Designing a nanobody against a TerB family protein

The target is a TerB family tellurite resistance protein from Sediminibacterium: MKQLFVFISLLLAFGRLAAQSQELETLKVEMQKLAQLKLMLSEMKNGYQSLAKGYDALRDIGKTNFQLHQQQLDKLLLVSPELQRDPVIRQIQVSHQQIQTTCVSLLQEFRKTQLFRPDEIFQLDGQCKRIIHSCEADMEVLSRVLSPGKFRMSDGERKEVINSIRQSMETNMLKLDSLRMNYLRTFSERQQKVRDIQSLKRLNKIQ

The starting binder is a nanobody of 113 residues: QVQLQESGGGLVQAGGSLRLSCAASGNSFSRSSMGWYRQAPGKEREFVAAIYSDGTTLYADSVKGRFTISRDNAKNTVYLQMNSLKPEDTAVYYCASNGPQYWGQGTQVTVSS

Structure prediction before any mutation:
Amino acid sequence: MKQLFVFISLLLAFGRLAAQSQELETLKVEMQKLAQLKLMLSEMKNGYQSLAKGYDALRDIGKTNFQLHQQQLDKLLLVSPELQRDPVIRQIQVSHQQIQTTCVSLLQEFRKTQLFRPDEIFQLDGQCKRIIHSCEADMEVLSRVLSPGKFRMSDGERKEVINSIRQSMETNMLKLDSLRMNYLRTFSERQQKVRDIQSLKRLNKIQ
Amino acid sequence: QVQLQESGGGLVQAGGSLRLSCAASGNSFSRSSMGWYRQAPGKEREFVAAIYSDGTTLYADSVKGRFTISRDNAKNTVYLQMNSLKPEDTAVYYCASNGPQYWGQGTQVTVSS
Repeated sequence: MKQLFVFISLLLAFGRLAAQSQELETLKVEMQKLAQLKLMLSEMKNGYQSLAKGYDALRDIGKTNFQLHQQQLDKLLLVSPELQRDPVIRQIQVSHQQIQTTCVSLLQEFRKTQLFRPDEIFQLDGQCKRIIHSCEADMEVLSRVLSPGKFRMSDGERKEVINSIRQSMETNMLKLDSLRMNYLRTFSERQQKVRDIQSLKRLNKIQ
Repeated sequence: QVQLQESGGGLVQAGGSLRLSCAASGNSFSRSSMGWYRQAPGKEREFVAAIYSDGTTLYADSVKGRFTISRDNAKNTVYLQMNSLKPEDTAVYYCASNGPQYWGQGTQVTVSS
């Protein structure tokens, strides 16, 4: 219970975010970082458990066949062909490319409008770069999970990690869409004010 | 991921010039966007200038025409050339990266009348 409440205490920025959507979005970003850290800790825990099982097997070797135990441990380094061909891997790659392309387009589009202050454009760039950095971290984990000899994991454990990466990539796409929608809303409001002023000027000139 | 260290601050008479430097360490400086902020005593930190990885620059209205931001990717350094300095430019100047995600420790600029 207190371990869960400590976790919810990291979500206490969430209590402050209940009043503002921007603070809620910041909390979502911190939750994504926590999910990635838990994934990395799960990988380290699995590696430690594999080493502990190997240590127990080596301790028993004074009574058993060392070569047989070594072969069982080595099988965990293999990655099945079915896992390497999983279409989810292509979905992750496509989403990553789409995020990169969208970030470049957003910065160019909103800078051209001249309806945003320089600090607002600098902030957009920073938020995009943080999303891209998160995607790059996900792609590094994906590469390691798919590489034979990197981790001692079952194919079931590897598939769980790959699906967690897919979910993280989908979350990054949602963050990017939310960022885009917020800037589009501000753009539309500021553009409408410009049109309203121009319409008033044309009406006055007719007189 | 990025460590930033400012230098070049000091005392200068009004109308004078200073050049601030910000050395960056860590990977991927050439892909980073870099910026300068300043904070006068009792005021909030405010945006001064930014330079993107493609060399595009942005300036606050209060410094346009007087300040120039530039970068040297070979030296992992961003510069702020400050000309025609005014007493109101007195502040601690901070280097920032990526919008901003990382901050330097700041360098004091004091412009005497």

The site is a helical surface where the target's Pro118, Ile121 and Phe122 form a nonpolar patch among charged residues, including Arg111, Asp125, Lys129, Arg130 and Glu136. The nanobody meets it with its three binding loops (CDR1, CDR2 and CDR3) and part of its framework. Numbering is sequential along each chain and follows no antibody scheme.

Every structure and outcome here is a computational prediction, and nothing has been measured in an assay. Each step makes one substitution in the working design, meaning the best binder so far.

1. What happens to affinity for the target when Q101R is introduced into CDR3? Prediction: affinity falls. The binder's Gln101 rests against the target's Arg130, and with arginine in its place no reliable binding pose emerges. Repulsion between the positive charges is a likely cause, and Gln101 stays.

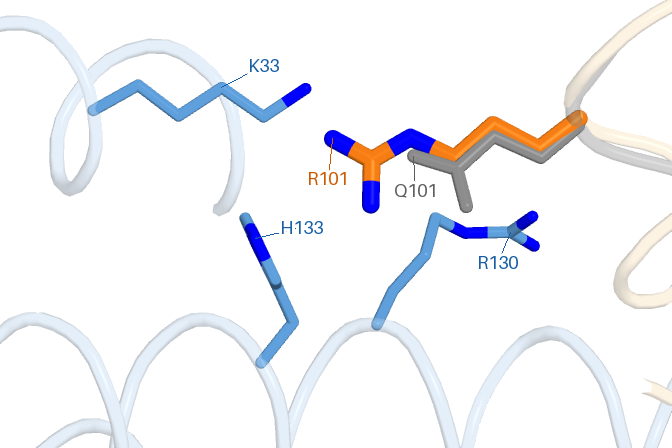
Q101R overlaid on the earlier pose near target Lys33, Arg130 and His133, with the old side chain gray, the new one orange and target residues blue. Only one of the repeated predictions is pictured each time, with dashes for its possible hydrogen bonds; the text follows the consensus of the predictions, so the two can differ.

2. Would the P100Q variant be a stronger or a weaker candidate for binding? Prediction: weaker, it seems. Pro100 in CDR3 only grazes the target's Phe122 and Arg130, yet the glutamine variant cannot be placed with confidence. Proline restricts the backbone, so it may help by holding the loop in shape. It is retained.

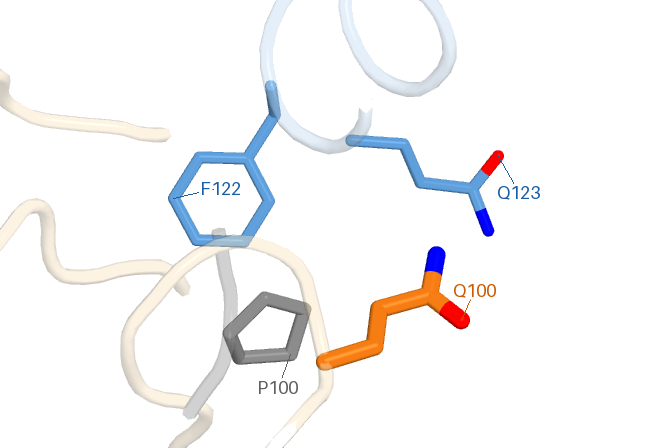
P100Q beside target Phe122 and Gln123.

3. Does the A96E variant bind better or worse than the working design? Prediction: worse; binding drops. Ala96, at the base of CDR3, lies just within reach of the target's Phe122, and glutamate leaves the pose uncertain. A longer, charged side chain is probably hard to bury beside that ring, and the substitution is dropped.

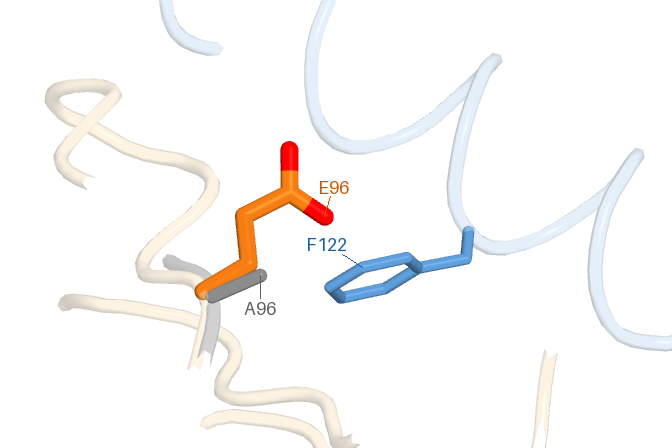
A96E overlaid on the earlier pose, with target Phe122.

4. How does affinity respond to T56I in CDR2? Prediction: affinity rises. Both threonine and isoleucine lie against the target's Arg111, so the partner is unchanged. Isoleucine offers more nonpolar surface, which may suit the hydrocarbon stretch of the arginine side chain. T56I joins the working design.

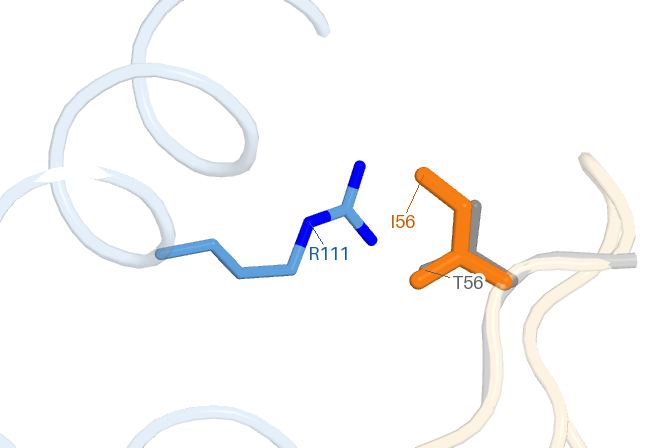
T56I beside target Arg111, with the old binder overlaid on the new pose.

5. Would S32N make a stronger or a weaker candidate? Prediction: neither; it seems equivalent. Ser32 in CDR1 only brushes the target's Lys129, and asparagine finds no lasting contact. There appears to be little to lose or gain, so Ser32 stays.

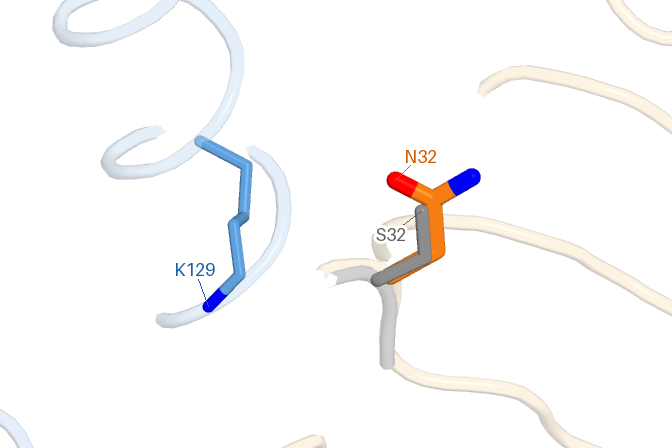
S32N near target Lys129.

6. Is binding better or worse with S33R in CDR1? Prediction: much worse. The binder's Ser33 sits against the target's Phe122 and hydrogen-bonds to Asp125. Arginine could in principle pair with that aspartate, but the variant has no convincing pose. It is probably too large for the space, and the target's nearby Lys129 may repel it. Serine is kept.

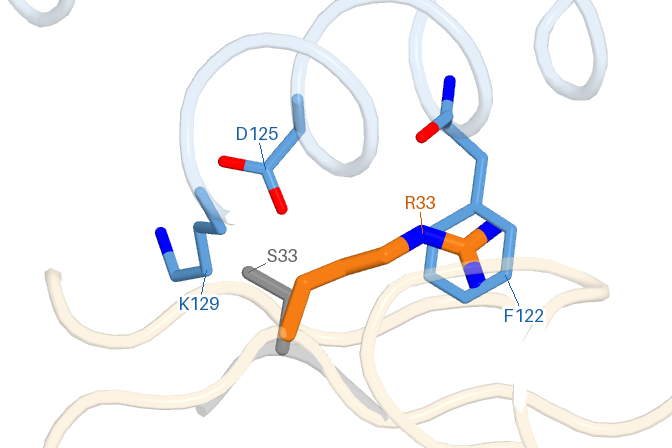
S33R overlaid on the earlier pose, with target Phe122, Asp125 and Lys129.

7. What happens to affinity when S32T is introduced? Prediction: affinity holds steady. Threonine, like asparagine, gives up serine's faint contact with the target's Lys129 at no apparent cost. This CDR1 position seems peripheral to the interface, and the working design is unchanged.

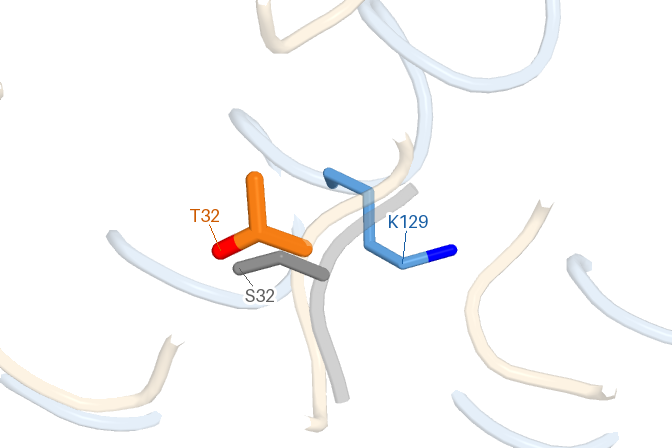
S32T near target Lys129.

8. Would the Q101K variant be a stronger or a weaker candidate? Prediction: far weaker, it seems. Where the binder's glutamine lies against the target's Arg130, lysine yields no dependable pose. Both positive replacements have now fared poorly, which supports charge repulsion as the explanation. Gln101 remains.

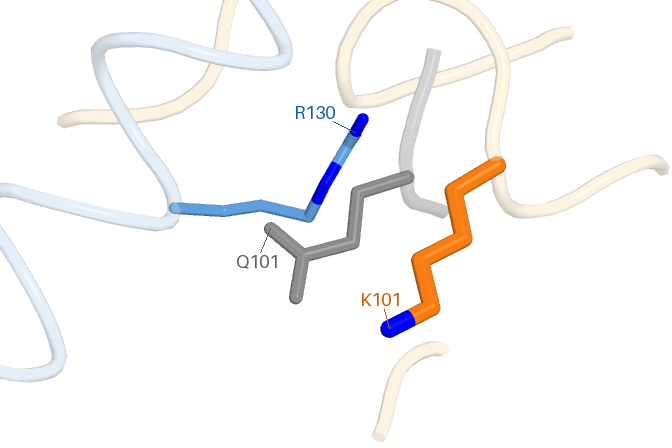
Q101K beside target Arg130.

9. Does G99A leave binding better or worse? Prediction: worse; binding drops sharply. Gly99 in CDR3 skims the target's Phe122, Gln123 and Gly126, and one added methyl group makes the pose unreliable. The loop may pass too close to the helix to fit a side chain, or it may need a backbone shape that favors glycine. Gly99 stays.

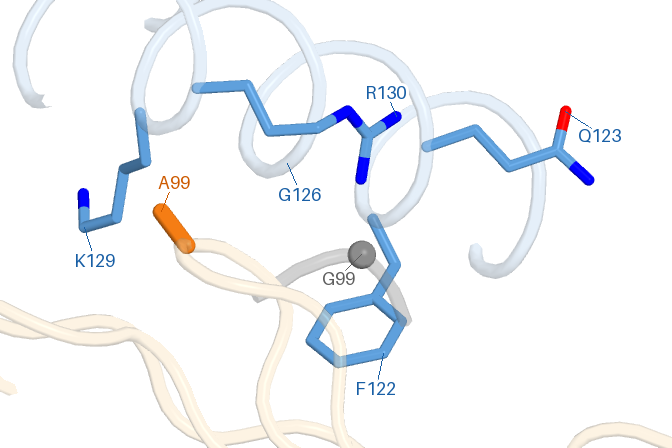
G99A overlaid on the earlier pose, with target Phe122, Gln123, Gly126, Lys129 and Arg130.

10. What does M34F in CDR1 do to affinity? Prediction: affinity rises. Methionine and phenylalanine each make only marginal contact with the target's Phe122, so the contacts do not explain the gain. This position usually points into a nanobody's core, where the ring might steady the loop. M34F is carried forward alongside T56I.

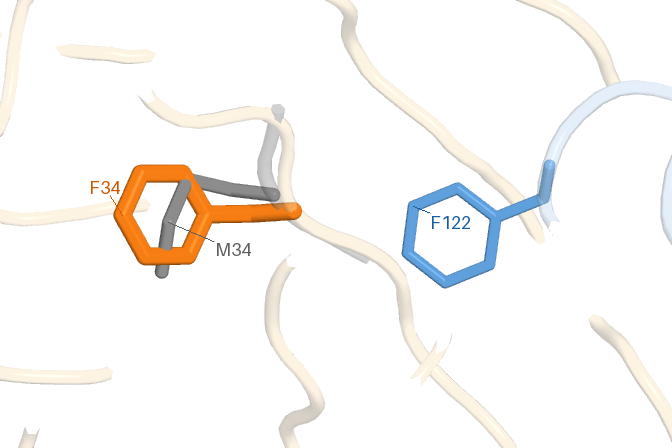
M34F near target Phe122.

11. With Phe34 now in the binder, would S33R make a stronger or a weaker candidate? Prediction: far weaker, it seems. Ser33 still hydrogen-bonds to the target's Asp125, and arginine again leaves the complex without a trustworthy pose. Changing the neighboring residue has apparently made no room for it, so serine stays.

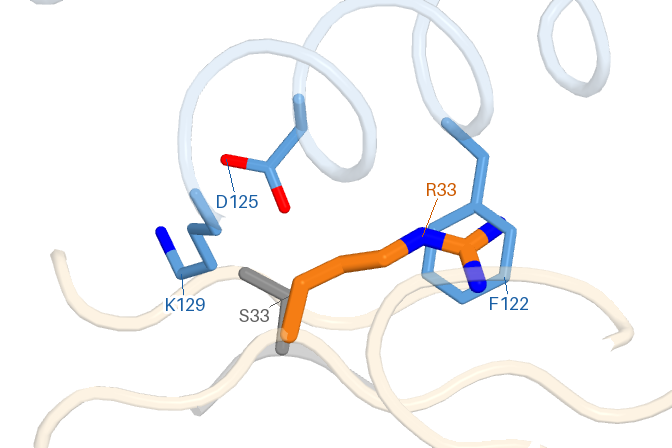
S33R overlaid on the earlier pose, near target Phe122, Asp125 and Lys129.

12. Does the I56T variant bind better or worse than the working design? Prediction: worse; binding drops. Isoleucine sits firmly against the target's Arg111, while the restored threonine hardly reaches it. The binder also loses Asp54's salt bridge to Arg111, Ser53's hydrogen bond to Lys129 and Pro100's packing against Phe122. Ile56 therefore seems to help seat the wider interface, and it is kept.

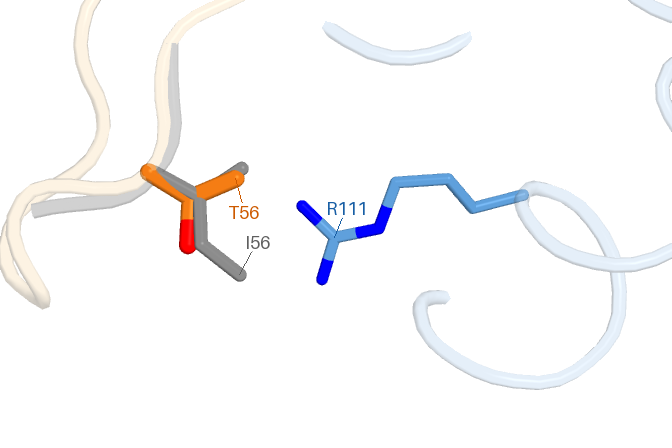
I56T beside target Arg111, with the old binder overlaid on the new pose.

13. What happens to affinity with A96G? Prediction: affinity falls. Glycine, like alanine, has only a glancing contact with the target's Phe122, but a backbone hydrogen bond between the binder's Asn98 and the target's Arg130 disappears. Extra flexibility may loosen CDR3. Taken with A96E, this suggests that alanine supports the loop without crowding it, and it stays.

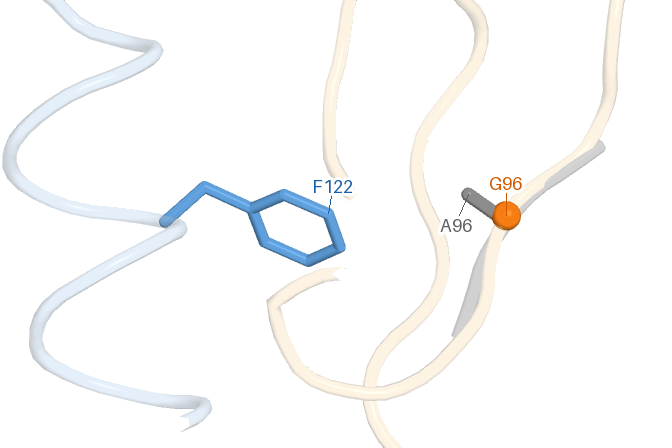
A96G near target Phe122.

14. Would Y52F in CDR2 give a stronger or a weaker candidate? Prediction: stronger, it seems. The binder's Tyr52 lies against the target's Ile121, Phe122 and Asp125 and hydrogen-bonds to the backbone of Phe122. Phenylalanine gives up that bond, keeps the packing and also reaches the target's Leu107 and Arg111. Without its hydroxyl, the ring may settle more fully into the nonpolar patch. Y52F joins the working design.

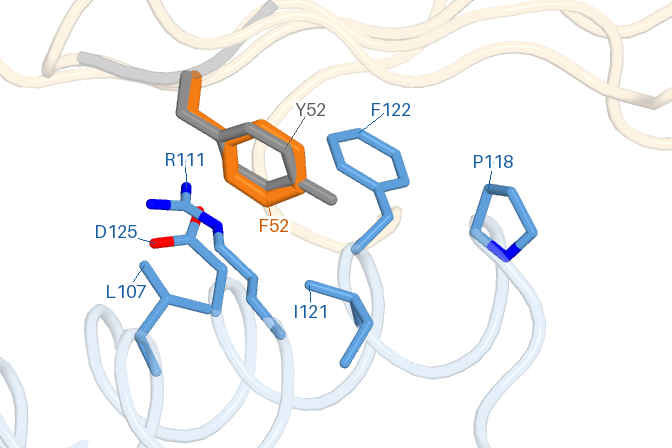
Y52F among target Leu107, Arg111, Pro118, Ile121, Phe122 and Asp125.

15. Is binding better or worse with G35Y? Prediction: much worse. Gly35, at the end of CDR1, makes only light contact with the target's Phe122, and the tyrosine variant has no credible pose. The absence of a side chain probably leaves room for the target's ring, room that tyrosine would fill. Glycine is retained.

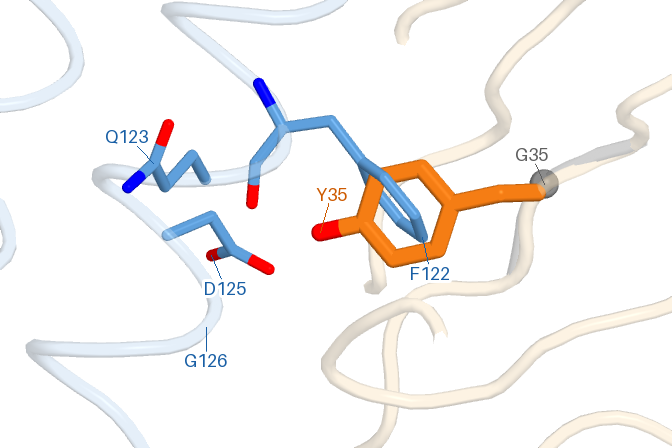
G35Y overlaid on the earlier pose, with target Phe122, Gln123, Asp125 and Gly126.

16. How does affinity respond to Y59F in CDR2? Prediction: affinity holds steady. Either ring only skirts the target's Pro118, so the hydroxyl seems to matter little at this edge of the site. Tyr59 stays.

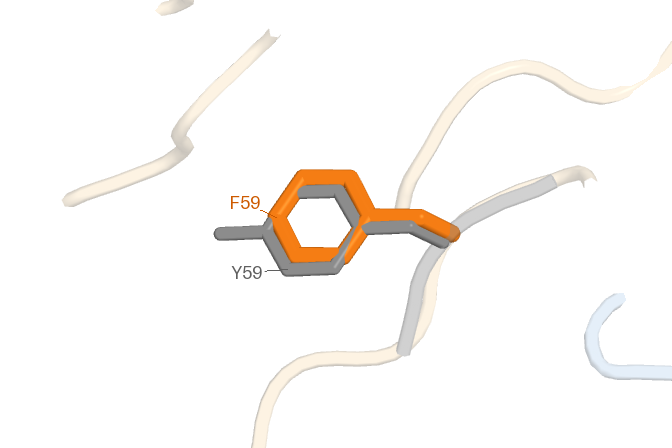
Y59F, with no target residue close enough to be drawn.

17. Would the A50S variant be a stronger or a weaker candidate? Prediction: neither; it seems equivalent. Alanine and serine at this CDR2 position both nestle against the target's Phe122. Serine is apparently small enough to fit, but its hydroxyl gains no partner on the target, and Ala50 is kept.

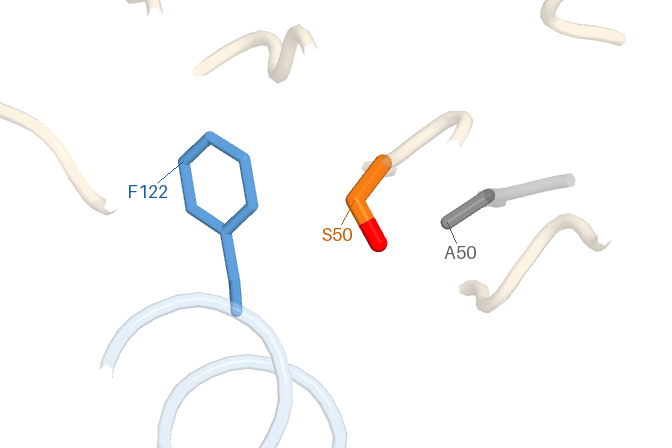
A50S beside target Phe122.

The best design overall carries M34F, Y52F and T56I. Its interface is modelled with confidence, and it is predicted to bind far better than the starting nanobody.

Its sequence is: QVQLQESGGGLVQAGGSLRLSCAASGNSFSRSSFGWYRQAPGKEREFVAAIFSDGITLYADSVKGRFTISRDNAKNTVYLQMNSLKPEDTAVYYCASNGPQYWGQGTQVTVSS

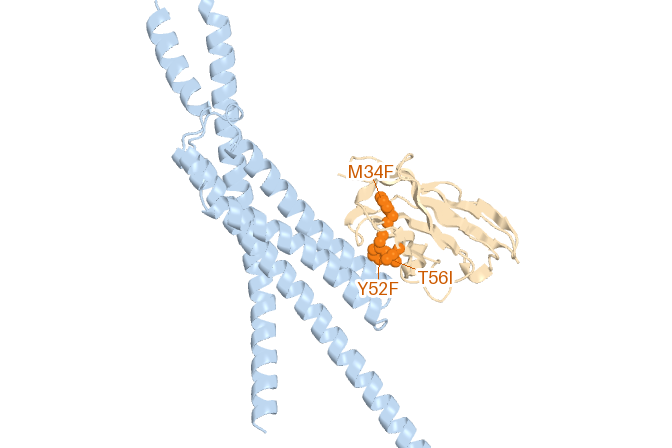
The final complex, with the target pale blue, the binder pale orange and the side chains changed by M34F, Y52F and T56I as orange spheres.

What does this target want from a binder? The predictions favor a snug, largely nonpolar pocket for its Phe122, lined by the binder's Tyr37, Phe47, Ala50, Phe52 and Pro100. Phe47 and Leu58 extend that surface over the target's Pro118, and Leu58 also covers Ile121. Within the binder, phenylalanine is preferred to tyrosine at 52 and isoleucine to threonine at 56, while either alanine or serine fits at 50. Phenylalanine is also favored at 34, perhaps as internal support.

Polar contacts surround this center in the final model. The binder's Arg31 and Asp54 form salt bridges with the target's Glu136 and Arg111, respectively, and its Ser33 and Ser53 hydrogen-bond to Asp125 and Lys129. Its neutral Asn98 and Gln101 lie against the target's Lys129 and Arg130.

The predictions argue against positive charge at binder position 101, arginine at 33, and added bulk at Gly35, Ala96 or Gly99. They also disfavor P100Q and A96G, both of which may loosen CDR3. The modest substitutions tried at 32 and 59 make little predicted difference, but light contact alone does not mark a position as free to change: near the target's Phe122, small residues seem to matter for the space they leave.